# Shaping an antibody against a cysteine-rich CPCC domain protein

The target was a cysteine-rich CPCC domain-containing protein from Gammaproteobacteria, and the binder was an antibody Fv.

Target sequence: MRDLPCPCCGFVTLECEYGSYDICPLCGWEDDAVQLANPTSEGGANSISLADAQMSLLNEYPITVRLAGGFRRGLGWRPLDANDLEAANVLKTVKHWHTIAVRFESEAYWLVNGTNDVKV

Starting antibody: VH: EVQLVQSGAEVKKPGSSVKVSCKASGYTSNSYEISWVRQAPGQGLEWMGEIDLIFGTPYYAQKFQGRVTITADESTSTAYMELSSLRSEDTAVYYCARTEYDFAGGAAYWGQGTLVTVSS VL: NFMLTQPHSVSESPGKTVTISCTRSSGNIGSQRVQWYQQRPGSAPTTVIYRDDERLSGVPDRFSGSIDSSSNSASLTISGLKTEDEADYYCQSRVSRSRSRVFGGGTKLTVL

Predicted complex (target, then binder):
């Protein structure tokens, strides 16, 4: 069982499951399963959304940075894209509170193919 | 305004079970978790377990694993904690505590407490 | 798992400032948020601080929370002490992998 990339910064800082409320030691993102399902929603464990936090974070750690604070950036991790934001904004008009969550690596849309770093 | 009202005090014999209820009165749309915490006479607070209201998943302190069952009935806004195989050292005040999503795992509201006395 | 250690008791005069410490025995205090609860005699606990340093609505601003990574501890500071502040105070954090909540042993504050 391996540690997982932080959804915000992409560095491998979190334990083997999402939704733990762990605070990423690199970027300070608190692992809130509801905000992971709602990346444009504010007012969870983190006062700002995952999208806004990531935007600020990528200014400090551009995607070309692969090592920081003794952590490596996950090979399978990707930043949010326009489809992620659009889907979240549509969902926000009908479900913006805590009715859904992401807790498993297989549900993690911020990972390539949603599961692992190895391509076949 | 949200209030948590617990069931009344109980006197139980060793080896029996007790089931304490915790009913939320008022609007609870931000409810995230219901925790159960006990306090033996003259002692501190002890976490027993909680239920994640998003998935309905209970989590138990290792000390109580196998003896405690925590459930929730959303239709009645009521959570339950059942403790079996009671011993005299289980004499305590039992609190429920509701965590609202905005408080990031911190208890926002506490019930009034339920005294459970286990006497031989 | 870890323990949170608090002083058993503290006392101070009205109008003065008291700080109650909460030291984590293993792992990093900053890996999970710390809450503080007040419990007056015969009453249920109430939340005073959540997320390390945020006050619950209605809590006076003379209550403040802080984290000190170097001593691996959290602190609750109460300035301008009033007699109504006399209570037991508990810190609380969470174990990441198990979601278990850990309470400190509690600190009895006496206002003399």
């Amino acid at each position: 069982m391996r540690d997982l990339p932080c959804p915000c910064c992409g560095f491998v800082t979190l334990e083997c499951e999402y939704g733990s409320y762990d605070i990423c030691p690199l970027c300070g993102w608190e692992d809130d399963a509801v905000q992971l399902a709602n990346p444009t929603s504010e007012g969870g464990a983190n006062s700002i959304s995952l999208a806004d936090a990531q935007m600020s974070l990528l200014n400090e750690y551009p995607i070309t940075v692969r090592l920081a604070g003794g952590f490596r950036r996950g090979l399978g991790w990707r930043p949010l894209d326009a489809n992620d934001l659009e889907a979240a904004n549509v969902l926000k008009t009908v479900k913006h509170w805590h009715t859904i969550a992401v807790r498993f690596e297989s549900e993690a849309y911020w990972l390539v193919n949603g599961t692992n770093d190895v391509k076949v | 305004e949200v209030q948590l009202v617990q069931s009344g005090a109980e006197v139980k014999k060793p080896g029996s079970s007790v089931k304490v209820s915790c009913k939320a009165s008022g609007y609870t749309s931000n409810s995230y978790e219901i925790s159960w915490v006990r306090q033996a006479p003259g002692q501190g607070l002890e976490w027993m377990g909680e239920i994640d209201l998003i998935f309905g998943t209970p989590y138990y302190a290792q000390k109580f694993q196998g003896r405690v069952t925590i459930t929730a009935d959303e239709s009645t806004s009521t959570a339950y904690m059942e403790l079996s195989s009671l011993r005299s050292e289980d004499t305590a005040v039992y609190y429920c505590a509701r965590t609202e999503y905005d408080f990031a795992g911190g208890a926002a509201y506490w019930g009034q407490g339920t005294l459970v006395t286990v006497s031989s | 798992n870890f323990m949170l250690t608090q002083p058993h008791s503290v006392s101070e005069s009205p109008g003065k400032t008291v700080t109650i410490s909460c030291t984590r025995s293993s792992g990093n205090i900053g890996s999970q948020r710390v809450q503080w609860y007040q419990q007056r005699p015969g009453s249920a606990p109430t939340t005073v601080i959540y997320r390390d340093d945020e006050r619950l609505s209605g809590v006076p601003d003379r209550f403040s929370g802080s984290i000190d990574s170097s001593s691996n501890s959290a602190s609750l500071t109460i300035s301008g002490l009033k007699t109504e502040d006399e209570a037991d105070y508990y810190c609380q954090s969470r174990v990441s992998r198990s979601r278990s909540r850990v309470f400190g042993g509690g600190t009895k504050l006496t206002v003399l």

The site included the target's strand residues Tyr21 to Ile23 and Glu30, loop residues Asp32 and Ala45, and the stretch from Trp97 to Arg103. Numbering is sequential along each chain and follows no antibody scheme. All structures and binding effects here were computed, not measured.

## Variant 1

Heavy-chain Y32E + light-chain R51Y was predicted to lose much of the starting antibody's binding strength. Heavy-chain Tyr32 had packed against and hydrogen-bonded to target Tyr21, while light-chain Arg51 had bonded to the backbone of target Ala45. No reliable binding arrangement emerged, so either loss could have been responsible.

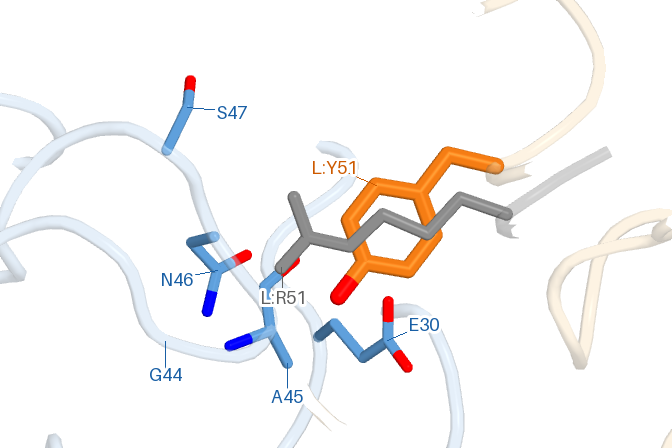
Light-chain R51Y near target Glu30 and Ala45, with the old side chain gray, the new one orange and target residues blue. Each close-up shows one of several predicted models, with close polar atoms joined by dashes; the text follows the consensus of the predictions, so the two can differ.

## Variant 2

With heavy-chain D102H + light-chain R51Y in place, the antibody was expected to bind far worse. It could not be placed with confidence. Heavy-chain Asp102 had only grazed target Gly43 and Gly44, so suspicion fell on the recurring R51Y, which removed a positive charge near acidic target Glu30.

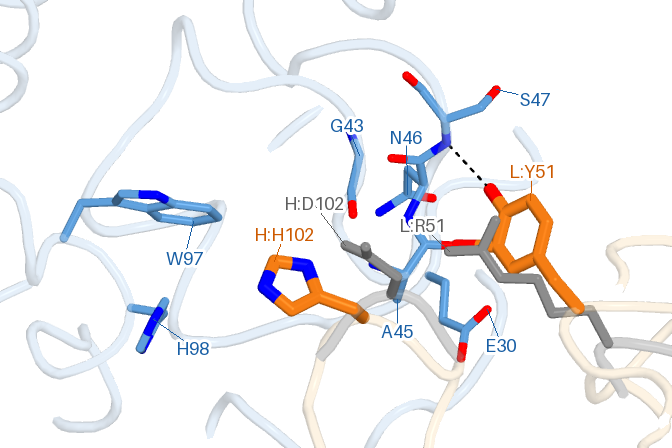
Light-chain R51Y + heavy-chain D102H with target Glu30, Gly43, Ala45 and His98.

## Variant 3

When heavy-chain N30S + I54L was introduced, predicted binding held about steady. Heavy-chain residue 30 still brushed target His98, while the leucine shifted its packing from target His98 to Thr99, apparently an even trade. The starting antibody remained the parent sequence.

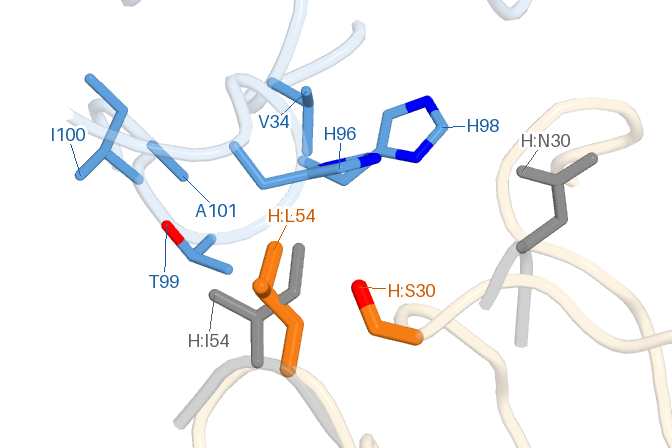
Heavy-chain N30S + I54L beside target His98, Thr99 and Ala101.

## Variant 4

With heavy-chain N30S + light-chain E54K, computed binding came out stronger, and this became the parent sequence. The serine hardly touched target His98, and light-chain residue 54 made no lasting contact before or after. Elsewhere, heavy-chain Tyr101 gained packing against target Trp97. Replacing glutamate with lysine may have suited the acidic target, but direct contacts did not explain the gain.

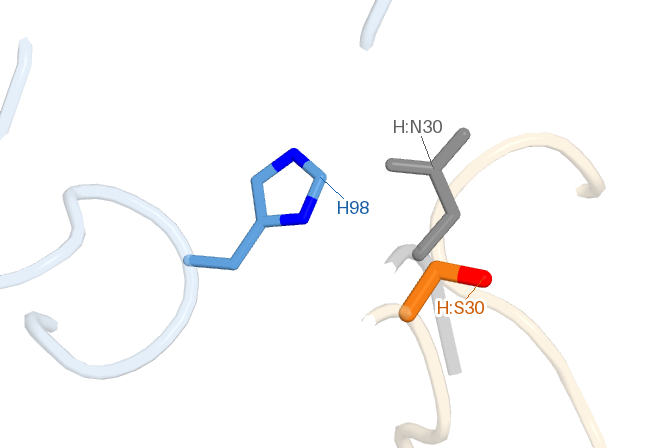
Heavy-chain N30S beside target His98.

## Variant 5

Engineered into the parent sequence, heavy-chain Y32F + light-chain S96D greatly loosened predicted binding. No dependable structure resulted. Phenylalanine lacked the hydroxyl for bonding to target Tyr21, and aspartate put a negative charge where serine had bonded to target Asp22. Repulsion was plausible, although the two changes were not separated.

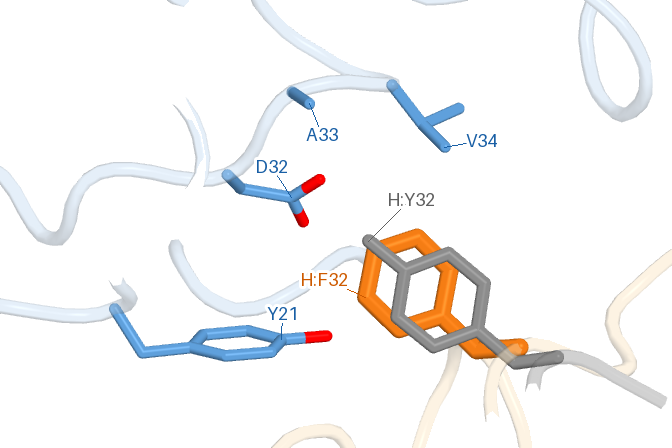
Heavy-chain Y32F with target Tyr21, Asp32 and Val34.

## Variant 6

When heavy-chain Y59E + light-chain R94K was modeled, the complex was destabilized. Heavy-chain Tyr59 had hydrogen-bonded to target Arg103, whereas glutamate made no steady contact despite its complementary charge. The lysine also gave up the arginine's faint contact with target Ser20 and Tyr21.

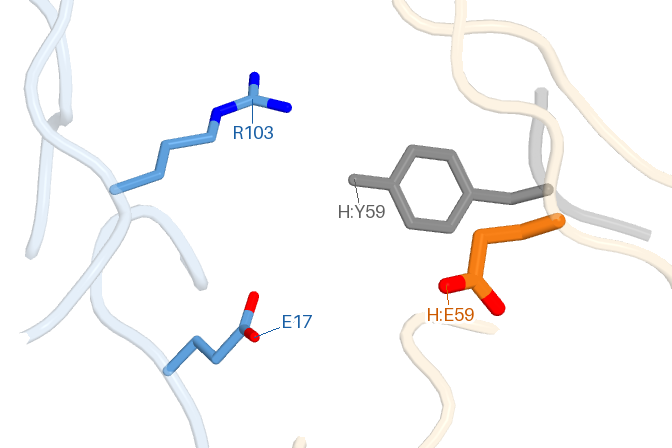
Heavy-chain Y59E with target Glu17 and Arg103.

## Variant 7

The interaction made by heavy-chain Y32L + F55E + light-chain Q32S lost predicted strength. Leucine still packed against target Tyr21 but could not hydrogen-bond to it. Glutamate lay against target Lys119, abandoning the phenylalanine's packing on target Ala101 and Arg103. Of the glutamine's contacts with target Ser20, Tyr21 and Asp22, serine kept only the Asp22 bond.

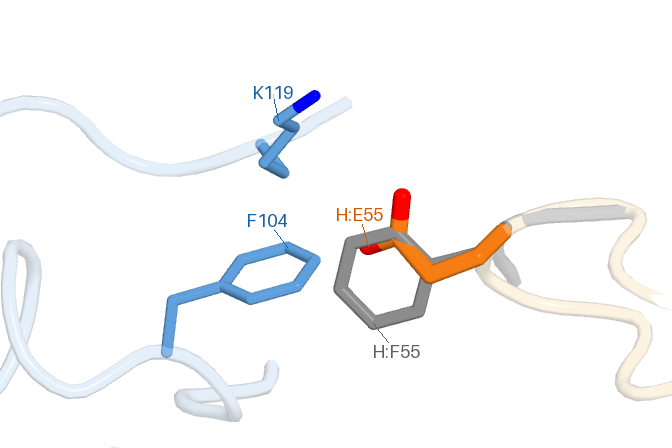
Heavy-chain F55E with target Phe104 and Lys119, the old binder superimposed on the new pose.

## Variant 8

With heavy-chain F55D + light-chain S31I in place, the antibody was expected to bind worse. Aspartate formed a salt bridge with target Arg103, but the aromatic packing and the bond from heavy-chain Tyr59 disappeared. Isoleucine kept the backbone hydrogen bond to target Ile23 and added packing against target Asp22. Together with variant 7, this suggested that charge was a poor substitute for the ring at heavy-chain position 55.

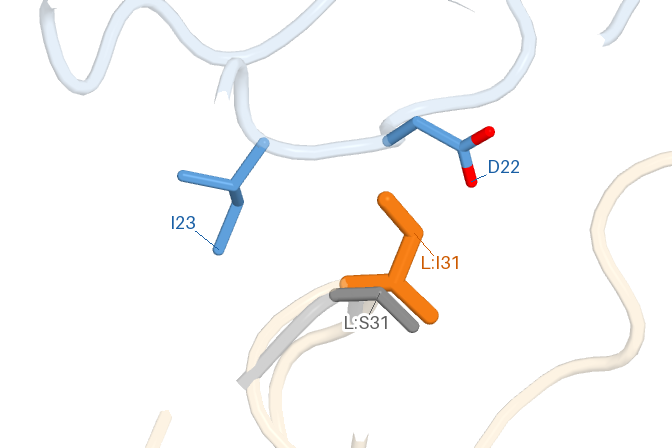
Light-chain S31I beside target Asp22 and Ile23.

## Variant 9

When light-chain Q32F + R51Y was introduced, predicted binding declined sharply. In the parent sequence, light-chain Gln32 had hydrogen-bonded to target Ser20 and Asp22, and light-chain Arg51 had engaged both target Glu30 and Ala45. Bulky rings probably could not reproduce these polar contacts, though the variant gave no trustworthy structure to inspect.

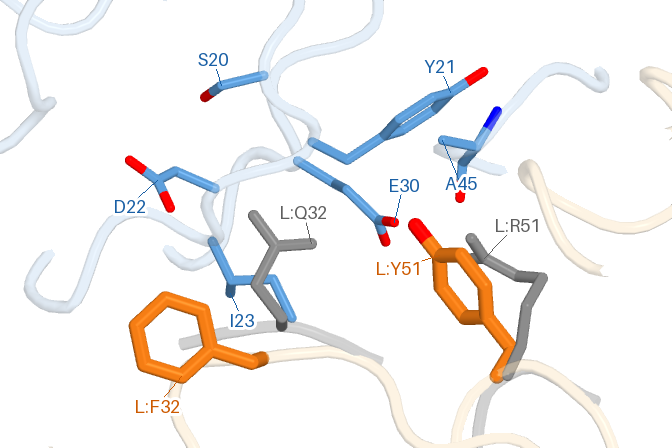
Light-chain Q32F + R51Y overlaid on the earlier pose, with target Ser20, Asp22, Glu30 and Ala45.

## Variant 10

With heavy-chain Y101S + light-chain R94N + S96F, computed binding came out far weaker. The antibody's placement became uncertain. Heavy-chain Tyr101 had bonded to target Asp32 and nestled among target Val34, Gly44, Trp97 and His98, a space serine was unlikely to fill. The light-chain changes removed Ser96's bond to target Asp22 and Arg94's marginal contacts, so no single cause could be assigned.

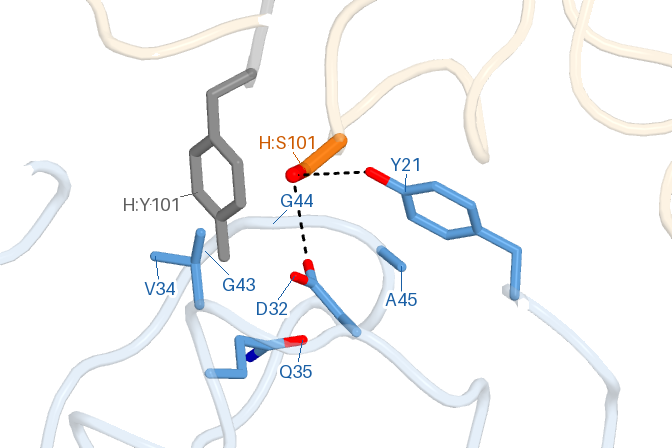
Heavy-chain Y101S among target Asp32, Val34 and Gly44.

## Variant 11

Built into the parent sequence, heavy-chain D102Y + light-chain G30I + Q32V loosened predicted binding. The tyrosine gained packing against target His98, while the isoleucine merely skimmed target Ile23. Valine touched target Asp22 without the glutamine's hydrogen bonds. Target Arg103 also lost heavy-chain Asp52 and Tyr59 as partners while gaining heavy-chain Thr57. The polar losses seemingly outweighed the gains.

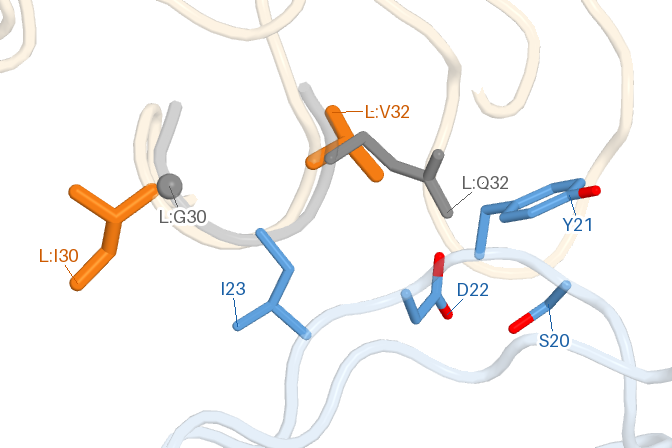
Light-chain G30I + Q32V along target Ser20 to Ile23.

## Variant 12

When heavy-chain P58A + A104I + light-chain G30R was modeled, the complex became less stable. Isoleucine kept contact with target Ala45 and reached target Tyr21, which lost its contacts with heavy-chain Tyr32, perhaps through crowding. The other two positions made little or no contact before or after.

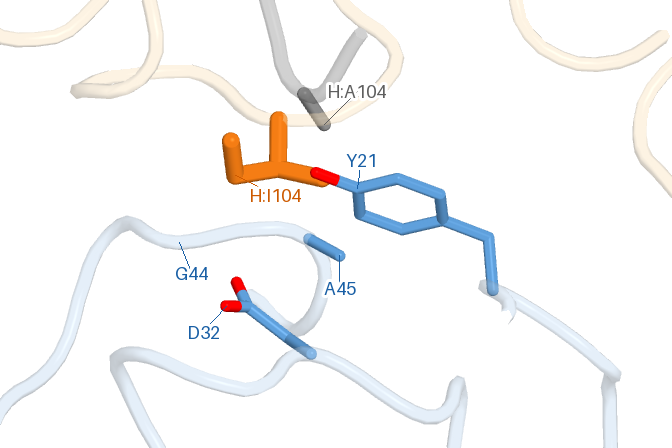
Heavy-chain A104I with target Tyr21 and Ala45.

## Variant 13

The interaction made by heavy-chain I54H + T57Q + light-chain V95D gained predicted strength, and all three changes were carried forward. Where isoleucine had packed against target Ala101, histidine bonded to the backbone of target His98 and Thr99 and packed against Thr99 and Ile100. The glutamine lost a faint contact with target Arg103, and the aspartate sat near like-charged target Glu15. Heavy-chain Tyr32 let go of target Tyr21, as did heavy-chain Tyr101 of target Trp97. The new bonds may have offset these costs, but the histidine was not tested alone.

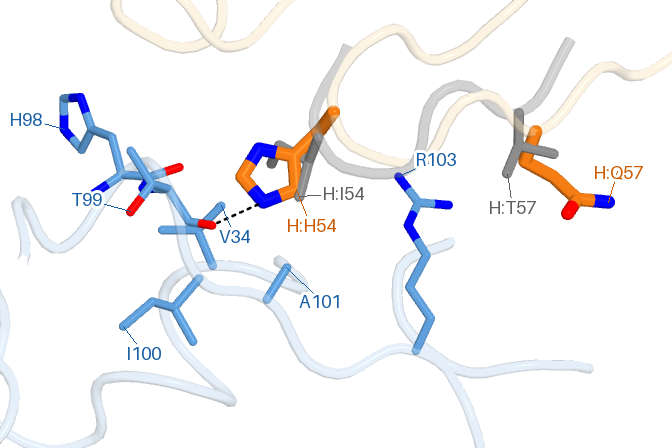
Heavy-chain I54H + T57Q with target His98 to Ala101 and Arg103.

## Variant 14

With heavy-chain D52V + H54I in place, the antibody was expected to bind better, and it became the parent sequence. The restored isoleucine traded the histidine's hydrogen bonds for packing against target Ala101, so those bonds appeared dispensable. Heavy-chain Asp52 had by then only grazed target Arg103, and valine made no stable contact. Elsewhere, heavy-chain Tyr32 again packed against target Tyr21 and light-chain Arg97 bonded to the backbone of target Glu15, while light-chain contacts with target Cys16 and Tyr18 lapsed. The gain may have reflected this wider resettling.

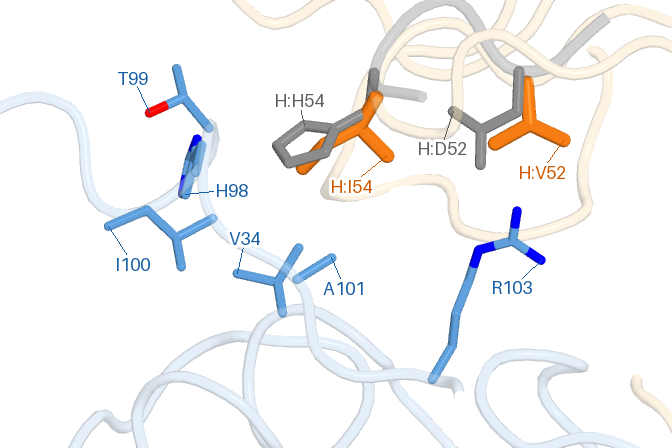
Heavy-chain D52V + H54I with target Thr99, Ala101 and Arg103.

## Variant 15

When heavy-chain I54L + light-chain R33H was introduced, predicted binding fell steeply. No convincing complex formed in the model. Light-chain Arg33 had packed against target Ile23 and made a salt bridge with target Glu30, which a shorter, mostly neutral histidine would struggle to keep. Since I54L had been tolerated in variant 3, albeit in another background, R33H was the likelier cause.

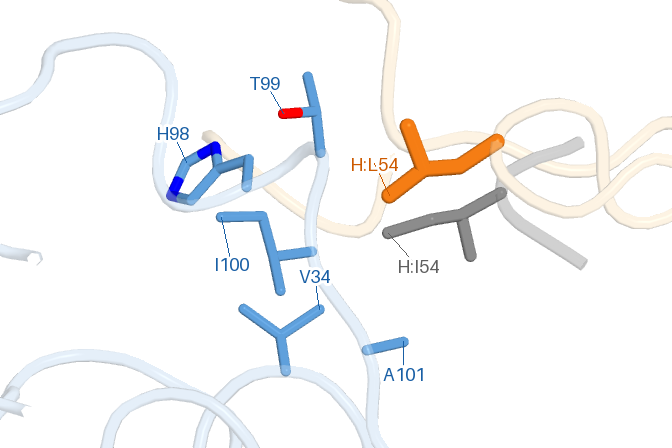
Heavy-chain I54L overlaid on the earlier pose, with target Val34 and His98 to Ala101.

## What the predictions favored

Variant 14 was the best design, with far better predicted binding than the start. It carried heavy-chain N30S + D52V + T57Q and light-chain E54K + V95D.

Final antibody: VH: EVQLVQSGAEVKKPGSSVKVSCKASGYTSSSYEISWVRQAPGQGLEWMGEIVLIFGQPYYAQKFQGRVTITADESTSTAYMELSSLRSEDTAVYYCARTEYDFAGGAAYWGQGTLVTVSS VL: NFMLTQPHSVSESPGKTVTISCTRSSGNIGSQRVQWYQQRPGSAPTTVIYRDDKRLSGVPDRFSGSIDSSSNSASLTISGLKTEDEADYYCQSRDSRSRSRVFGGGTKLTVL

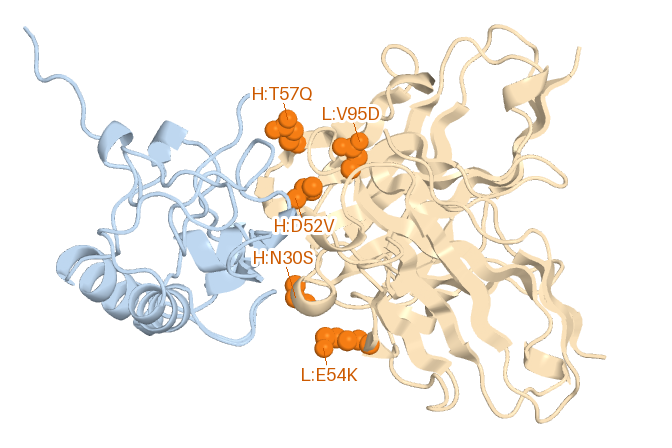
The whole final complex, with the target pale blue, the binder pale orange and side chains that differ from the start as orange spheres.

The retained changes made no clear favorable contacts themselves, and the interface rested on original residues. On the heavy chain, the predictions favored aromatic side chains: Tyr32 against target Tyr21, Phe55 and Tyr59 at target Arg103, and Tyr101 at target Asp32 and Val34. Hydrophobic heavy-chain Ile54 and small Ala104 completed the packing.

On the light chain, they favored positive Arg33 and Arg51 around target Glu30, with polar Gln32 and Ser96 bonding to target Ser20 and Asp22. Because every variant combined changes, these preferences remained inferences. The predictions argued against swapping the heavy-chain rings for acidic or small residues, removing either arginine, or putting hydrophobic side chains in place of those polar light-chain contacts.